# Side-chain changes in a minibinder against a MarR family regulator

The target is a MarR family DNA-binding transcriptional regulator from Mucilaginibacter: MVLEDGNAEKFLSVMFNLNNAIKSESEYCCKICGNLNEKELFIIAFIGEKRSVKMSDIADYIQAPLSTLTTIVDKLVTNKFLLRYNSNDDRRVVKVELDRKGKASYKEFQNRREIVAKKVLGHLTEVEKVTLIANLAQLASSIQL

The starting design is a 63-residue minibinder: PSSEEEAELAAMAATLLALNSTLNRLKESGGGDSEERRELKKAAKFLLERSSRMFFKLVFRSQ

Modelled complex:
């Protein structure tokens, strides 16, 4: 078994959960590095974490108008970031998973997130890291801001 | 390049520490719905959103 870095992974997990909880505000994003903007990459990362999701799950996650979501997903499918298919369990349900480019982008995103998290946490003392992670986890479980 | 990134990392760390301080104050203020608690919740939300924005800016920095 390979040991994993605990602080960076815990920080990233809590930040993702908190972003989901308060995401209704959203967009300040400018062009990101690579071929994807921030919203597109959030969709890819969400799918990467879940492996396969319903279109309705994505709509709930990004809290965006349906027409905006459909346009984004269509673009990502056309450009080989996403696959769209009918569920084997329920043919009425449209599911989405990562295609070739989406898997590559997700892996790069995971790597970059981990590097940045370690660097940011490197500016904190050990006590500050532990306290911050605990406070963020408590905030995430309460979901009240 | 490297010094600009360090400044951004330090700024995000400072924002996270401010968030941590705000969350500690919320914990100490107890329950209920006072004006102080509402202002602390607004500050925490602002700092969390700012931290998230800074984080992704760093993640997507071209290098």
């Amino acid at each position: 078994m390979v040991l994993e870095d605990g602080n960076a992974e815990k920080f990233l997990s809590v930040m993702f959960n908190l972003n989901n909880a308060i995401k209704s505000e959203s967009e300040y994003c400018c062009k990101i590095c690579g071929n994807l903007n921030e919203k597109e990459l959030f969709i890819i990362a969400f799918i990467g974490e879940k492996r396969s999701v319903k279109m309705s799950d994505i709509a709930d996650y990004i809290q965006a108008p349906l027409s905006t979501l459909t346009t984004i997903v269509d673009k990502l499918v056309t450009n080989k970031f996403l696959l769209r298919y009918n569920s084997n369990d329920d043919r009425r349900v449209v599911k989405v998973e990562l295609d070739r480019k989406g898997k590559a982008s997700y892996k790069e995103f995971q790597n970059r997130r981990e590097i940045v998290a370690k660097k940011v946490l490197g500016h904190l003392t050990e006590v500050e890291k532990v306290t911050l992670i605990a406070n963020l986890a408590q905030l995430a479980s309460s979901i009240q801001l | 390049p490297s010094s600009e990134e360090e400044a951004e990392l330090a700024a995000m760390a400072a924002t996270l520490l401010a968030l941590n301080s705000t969350l500690n104050r919320l914990k100490e203020s107890g329950g209920g719905d006072s004006e102080e608690r509402r202002e602390l919740k607004k500050a925490a939300k602002f700092l969390l959103e700012r931290s998230s924005r800074m984080f992704f800016k760093l993640v997507f920095r071209s290098q």

The binder meets the site with two helices. Helix 1 runs past target K119, V120, H123, L124 and L132 and forms hydrogen bonds with target N135. Helix 2 covers a largely hydrophobic surface that includes target L12, L41, F42, F109 and V116.

All structures and binding effects described here are computed, not measured. Each variant changes binder residues in the running best, initially the starting design, and is compared with it.

## Variant 1

N20F/S52A/L58F/V59N ranks far worse than the starting design. Binder N20 and S52 lose the groups that hydrogen-bond to target N135 and N19, respectively, while V59N puts a polar amide where valine meets target F109 and V116. These changes or the bulkier F58 could be responsible, but no reliable complex is predicted to tell them apart.

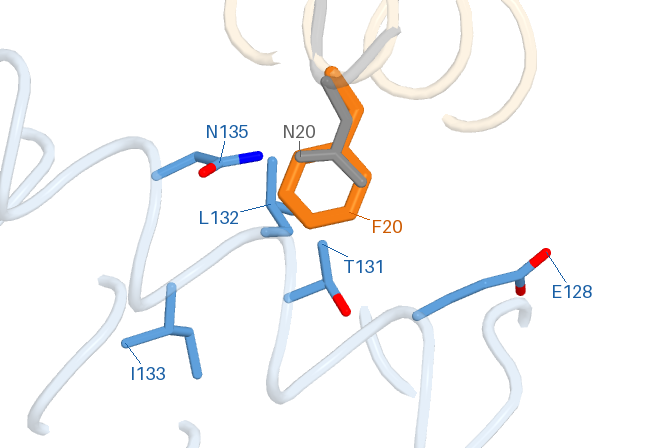
N20F laid onto the earlier pose, with the old side chain gray, the new one orange, and target residues including T131, L132 and N135 blue. Here and below, any dashes link polar atoms that lie close in one sampled model; a bond that most other predictions lack is treated as absent in the text.

## Variant 2

K41R/L58K gives a large predicted loss, and the binder's placement becomes uncertain. Both positions lie on helix 2, where K41 has no stable target partner in the starting design and L58 rests against target V116. Putting a charge at that hydrophobic contact is the likelier cause.

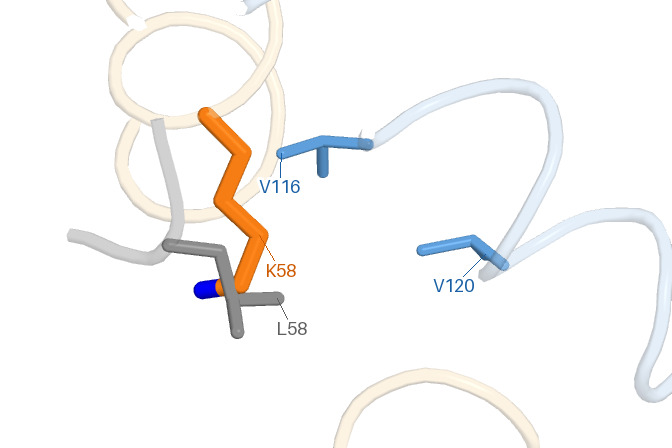
L58K laid onto the earlier pose, beside target V116 and V120.

## Variant 3

L9V/N20S/S52Q/F60M outperforms the starting design in silico and becomes the running best. On helix 1, V9 keeps the contacts with target K119 and V120. The small S20 still touches target L132 and hydrogen-bonds to target N135, now through its backbone as well.

On helix 2, the longer Q52 gives up serine's bond to target N19, bonds instead to target N20 and the V14 backbone, and lies against target M15 and N17. Binder M60 keeps target L41 and leaves F109, reaching target Y28, C29, C30, N37 and E38. Its flexible chain may suit this loop-rich edge better than a rigid ring.

Elsewhere, binder M12, L16 and S51 gain contact with target M15, while binder E6 loses target H123 and binder L48 loses target L18. No single change can be credited with the gain.

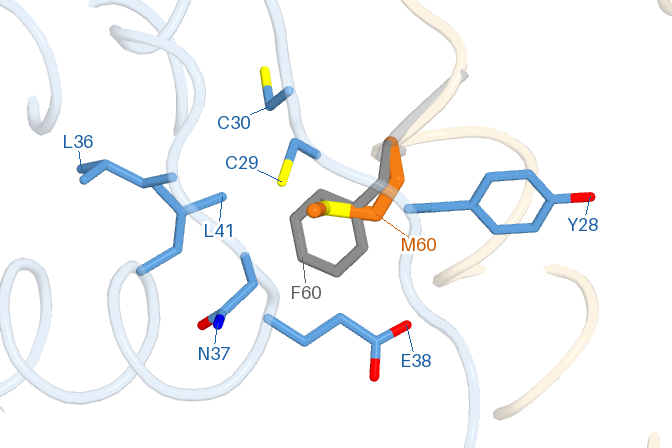
F60M with the old binder laid onto the new pose, among target Y28, C29, C30, N37, E38 and L41.

## Variant 4

L17D/F56L is far inferior by the score and yields no dependable binding geometry. Binder L17 lies against target L124 and E128, so aspartate would remove hydrophobic surface and might repel the glutamate. F56L also shrinks the side chain that meets target F16, E38 and F42.

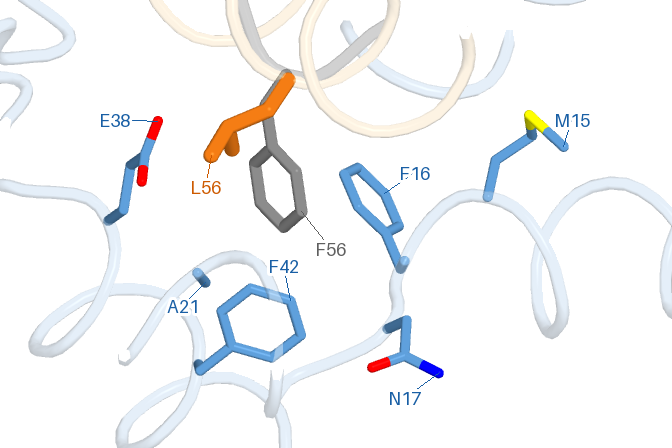
F56L laid onto the earlier pose, near target F16, E38 and F42.

## Variant 5

K27A/Q52N ranks far worse, and its position on the target is unresolved. Alanine cannot supply the hydrogen bond from binder K27 to target N135. Asparagine retains the amide of binder Q52 but is one carbon shorter, so it may fail to reach target V14 and N20.

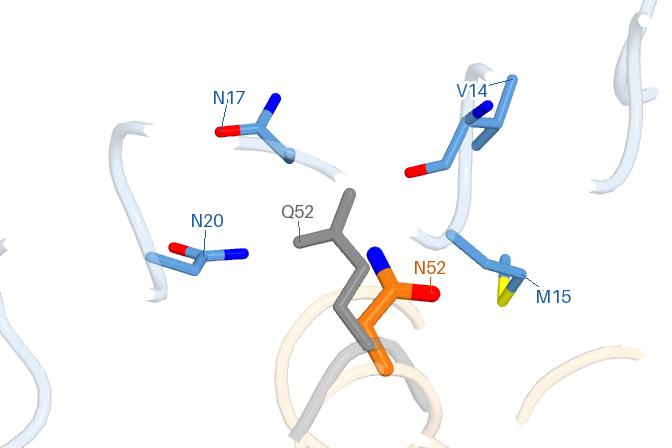
Q52N laid onto the earlier pose, with target V14, M15, N17 and N20.

## Variant 6

L58F/R61H underperforms by a wide margin in silico. In the running best, binder L58 contacts target V116 and makes a backbone hydrogen bond to target R112, which binder R61 only grazes. A ring at position 58 may fit poorly, although without a trustworthy complex the histidine cannot be excluded as the cause.

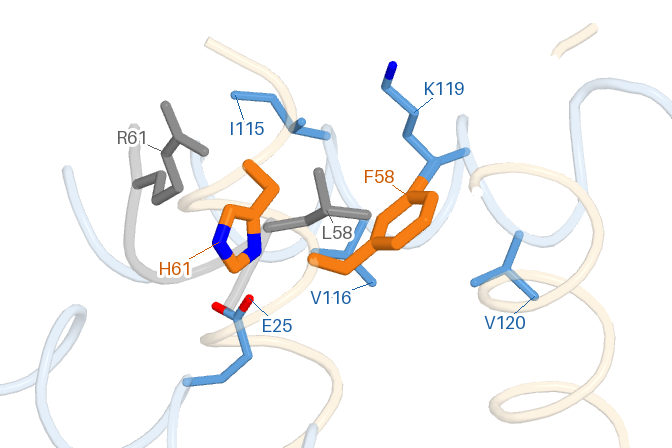
L58F/R61H with target E25, I115, V116, K119 and V120.

## Variant 7

With L17W/L58F/R61K/S62G, the predicted loss is large and no clear binding mode emerges. Aromatic rings replace the leucines facing target L124 and V116, which could crowd both helices. Binder R61 and S62 make only glancing contacts, though glycine might loosen the end of helix 2.

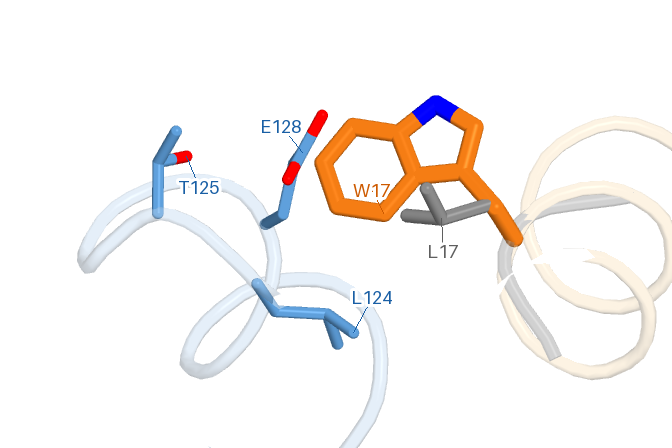
L17W laid onto the earlier pose, beside target L124, T125 and E128.

## Variant 8

K45R/F56M is superior by the score, and both changes are carried into the running best. Binder K45 has no persistent partner, whereas R45 lies against the target's terminal L145 and hydrogen-bonds to its backbone. Arginine's reach and broad donor group plausibly allow this.

Binder M56 preserves the contacts with target F16, E38 and F42 and adds F109, suggesting that a long, flexible side chain adapts well to this aromatic cluster. Binder Q63 also gains target I32, while binder K57 loses target Y28. The separate contributions of the two changes are unknown.

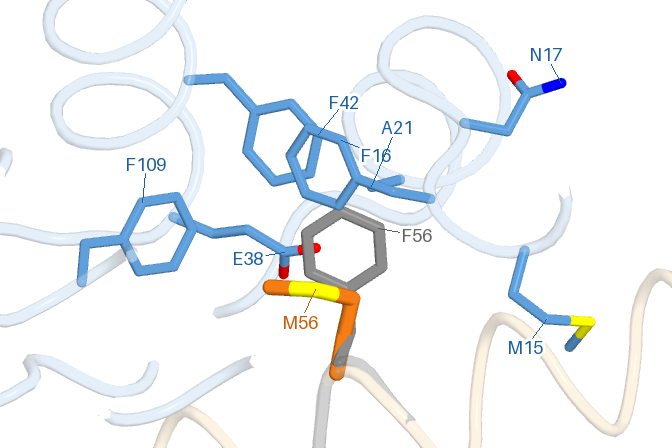
F56M among target residues including F16, E38, F42 and F109.

## Variant 9

K27I/R61N ranks far worse than the new running best and cannot be placed with confidence. Isoleucine removes the group that hydrogen-bonds to target N135, whereas binder R61 only brushes target Y28 and R112. Together with variant 5, this suggests that binder K27 matters, though neither variant isolates it.

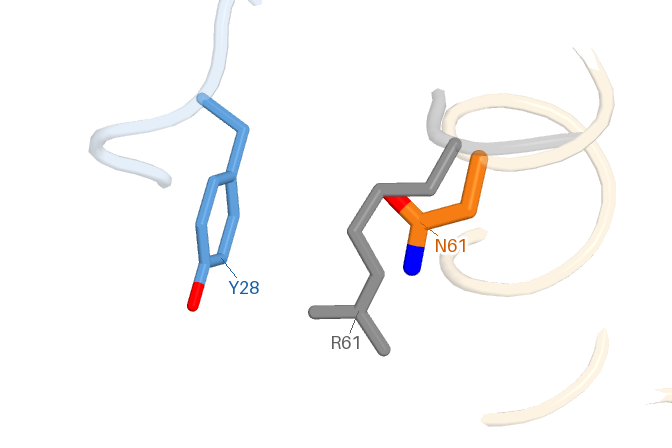
R61N laid onto the earlier pose, next to target Y28.

## Variant 10

V9Q/S20I/L58M/V59D produces a large predicted loss, with no settled arrangement of the chains. S20I removes the hydroxyl beside target N135, and V59D brings a charge to the hydrophobic patch at target F109 and V116. Either could be costly, as could the altered packing of binder positions 9 and 58 against target V120 and V116.

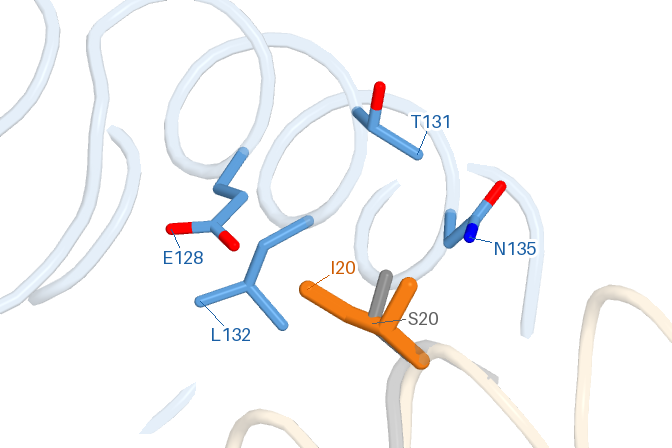
S20I laid onto the earlier pose, with target E128, T131, L132 and N135.

## Variant 11

A10L/S20M/S51V/R53L is markedly inferior by the score, and its modelled complex is unreliable. Leucine cannot reproduce the salt bridge from binder R53 to target E38 or its hydrogen bond to target S24. The other changes enlarge small side chains facing target H123, L132 and M15, possibly holding the helices away from the surface.

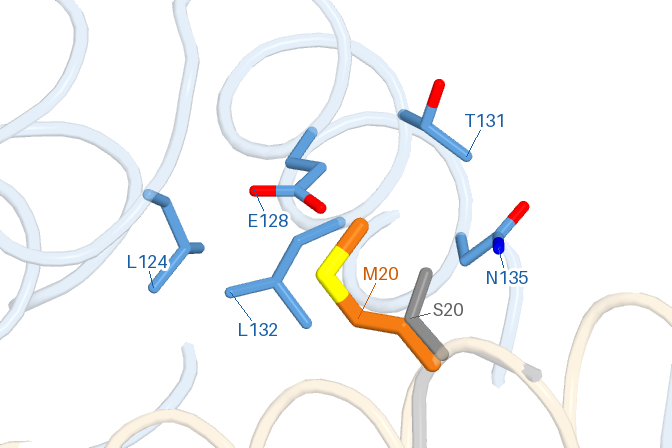
S20M laid onto the earlier pose, near target T131, L132 and N135.

## Variant 12

In silico, L17H/L23F/K27L/M56A underperforms heavily and finds no convincing fit. Alanine at binder position 56 would leave a gap among target F16, F42 and F109. Helix 1 meanwhile becomes more polar beside target L124, and gains bulk but loses a hydrogen-bond donor beside target N135. The loss may have several sources.

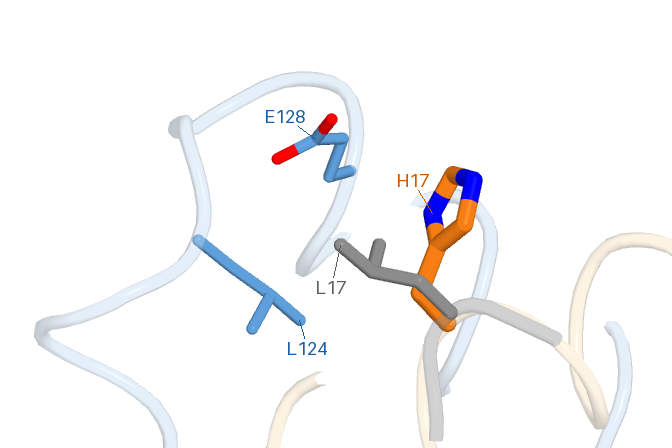
L17H laid onto the earlier pose, beside target L124 and E128.

## Variant 13

E5V/A13G/L23F/R61E ranks worse. Binder F23 extends leucine's contact with target N135 to Q138 and L139, but binder V5 loses the salt bridge to target K119. Binder G13 gives up the packing against target H123 and only skims V120 and L124, while binder E61 remains marginal near target R112.

Binder L48 and Q63 also lose target L139 and I32, respectively, and binder Q52 loses its hydrogen bond to target N20. These losses appear to outweigh any benefit from the larger ring.

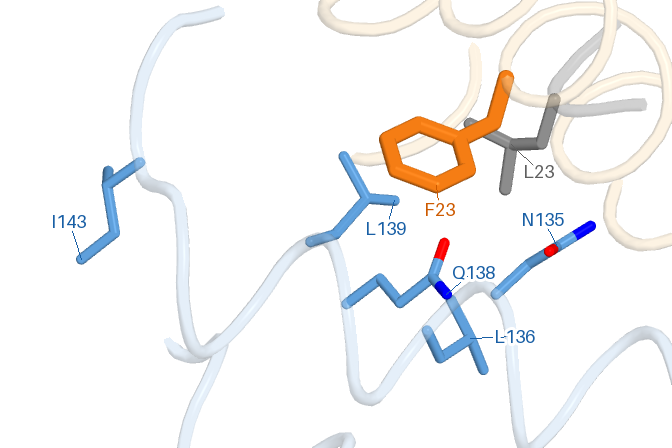
L23F with target N135, L136, Q138, L139 and I143.

## Variant 14

A13K/L16F/L17V/Q52N brings a large predicted loss and leaves the interface undefined. Binder A13 sits against target H123, and binder L16 among target F11, M15 and L132, where larger side chains may lack room. Conversely, the shorter binder V17 and N52 may fall short of target L124 and N20.

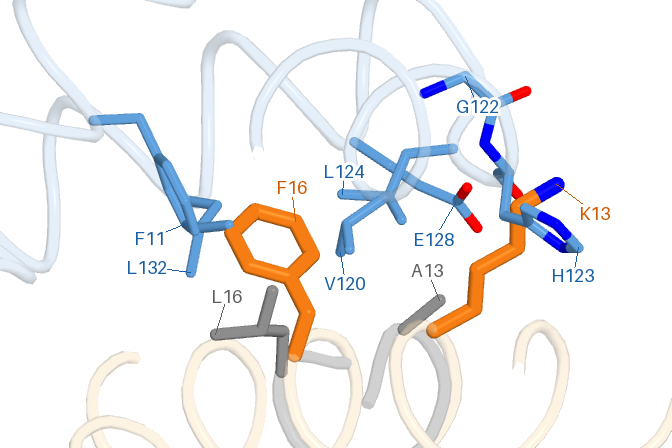
A13K/L16F laid onto the earlier pose, near target F11, V120, H123, L124 and L132.

## Variant 15

By the score, S51L/M56D/V59D/Q63E is far inferior, and no credible complex results. Binder M56 and V59 together cover target F16, F42, F109 and V116. Burying aspartates there probably carries a high desolvation cost, despite the nearby target R112 and R113. The changes facing target M15 and I32 may also contribute.

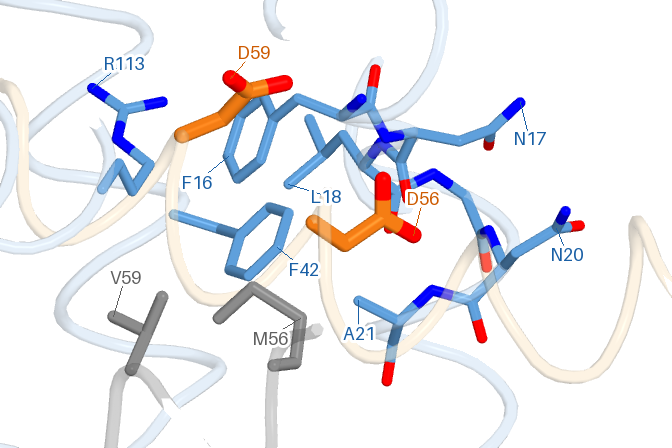
M56D/V59D laid onto the earlier pose, with target residues including F16, F42 and R113.

## Variant 16

L17F/R53Q/F55V/Q63Y ranks far worse, with no well-defined placement. Binder F55 spans target F11, L12, R113, V116 and A117, a space that valine is unlikely to fill. R53Q removes the charge paired with target E38, and the new rings at binder positions 17 and 63 add bulk whose effect cannot be separated.

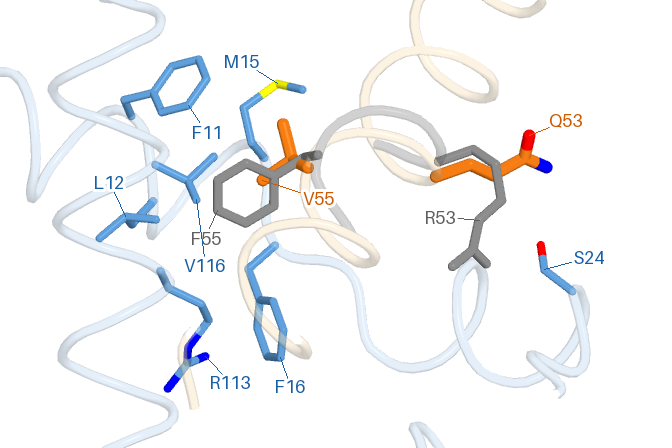
R53Q/F55V laid onto the earlier pose, near target F11, L12, S24, R113 and V116.

## Variant 17

V9L/L17F/N24V/L26I strongly underperforms in silico, and its orientation on the target is uncertain. V9L restores the starting residue, and binder L26 has no regular target contact. Suspicion therefore falls mainly on the ring introduced beside target L124 and on the removal of the binder N24 amide, which bonds to target N135.

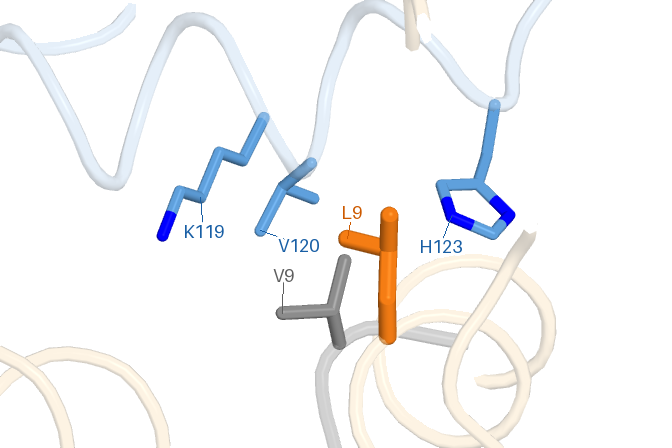
V9L laid onto the earlier pose, beside target K119, V120 and H123.

## Variant 18

N24S/S62P ranks about the same, so the running best is retained. Serine at binder position 24 maintains the hydrogen bond to target N135, and loop position 62 makes no lasting contact before or after, which may explain the tolerance. Binder K27 and Q52 gain packing against target Q138 and N20, respectively, while binder Q63 loses target I32.

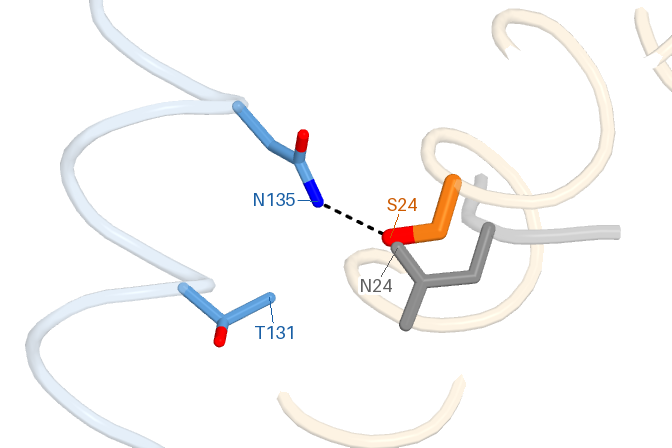
N24S with target T131 and N135.

## Variant 19

M12W/S62M incurs a large predicted loss and has no reliably modelled interface. Binder M12 lies against target V120, where a broad, rigid indole may not fit. Because binder S62 lacks a stable partner, tryptophan is the more plausible cause, though it is not tested alone.

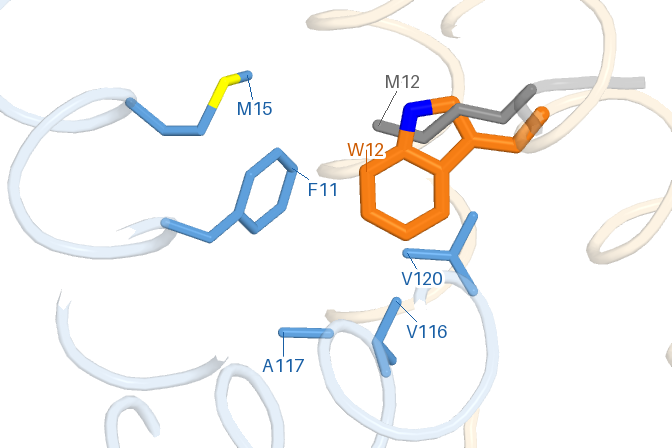
M12W among target F11, M15, V116, A117 and V120.

## The overall best design

Variant 8 is the overall best and ranks far better than the starting design. It carries L9V/N20S/K45R/S52Q/F56M/F60M, and its interface is predicted with confidence.

Its sequence is: PSSEEEAEVAAMAATLLALSSTLNRLKESGGGDSEERRELKKAARFLLERSQRMFMKLVMRSQ

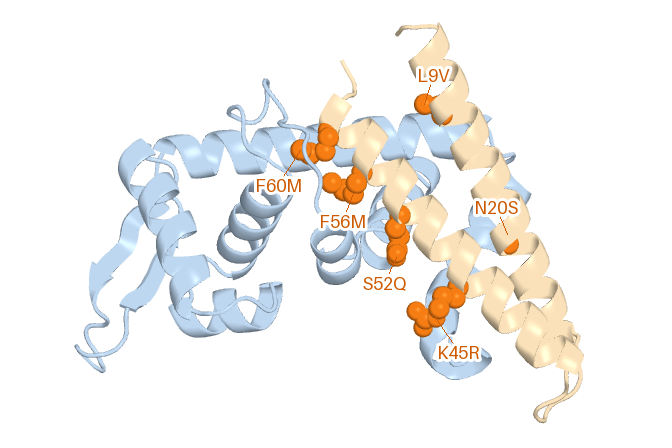
The whole final complex, with the target pale blue, the binder pale orange, and side chains that differ from the start as orange spheres.

## What the predictions favor

Because every variant combines changes, the preferences at individual positions are inferences. On binder helix 2, the predictions favor a hydrophobic face: aromatic F55 against target F11 and L12, aliphatic L58 and V59 against target V116, and flexible M56 and M60 at the target's F16/F42/F109 cluster and neighboring loop. Long polar side chains border this face, with binder R45, Q52 and R53 reaching target L145, N20 and E38, respectively.

On binder helix 1, they favor nonaromatic hydrophobic residues at V9, M12, L16 and L17, a small A13, and an acidic E5 opposite target K119. Target N135 is best served by a compact polar residue at binder position 20 and hydrogen-bonding side chains at 24 and 27, with either asparagine or serine acceptable at 24.

The predictions argue against bulky hydrophobic residues at binder position 20, aromatic rings at 12, 16, 17 or 58, charges at 17, 56, 58 or 59, small side chains at 55 or 56, and removal of the polar groups that reach target N20, E38 and N135.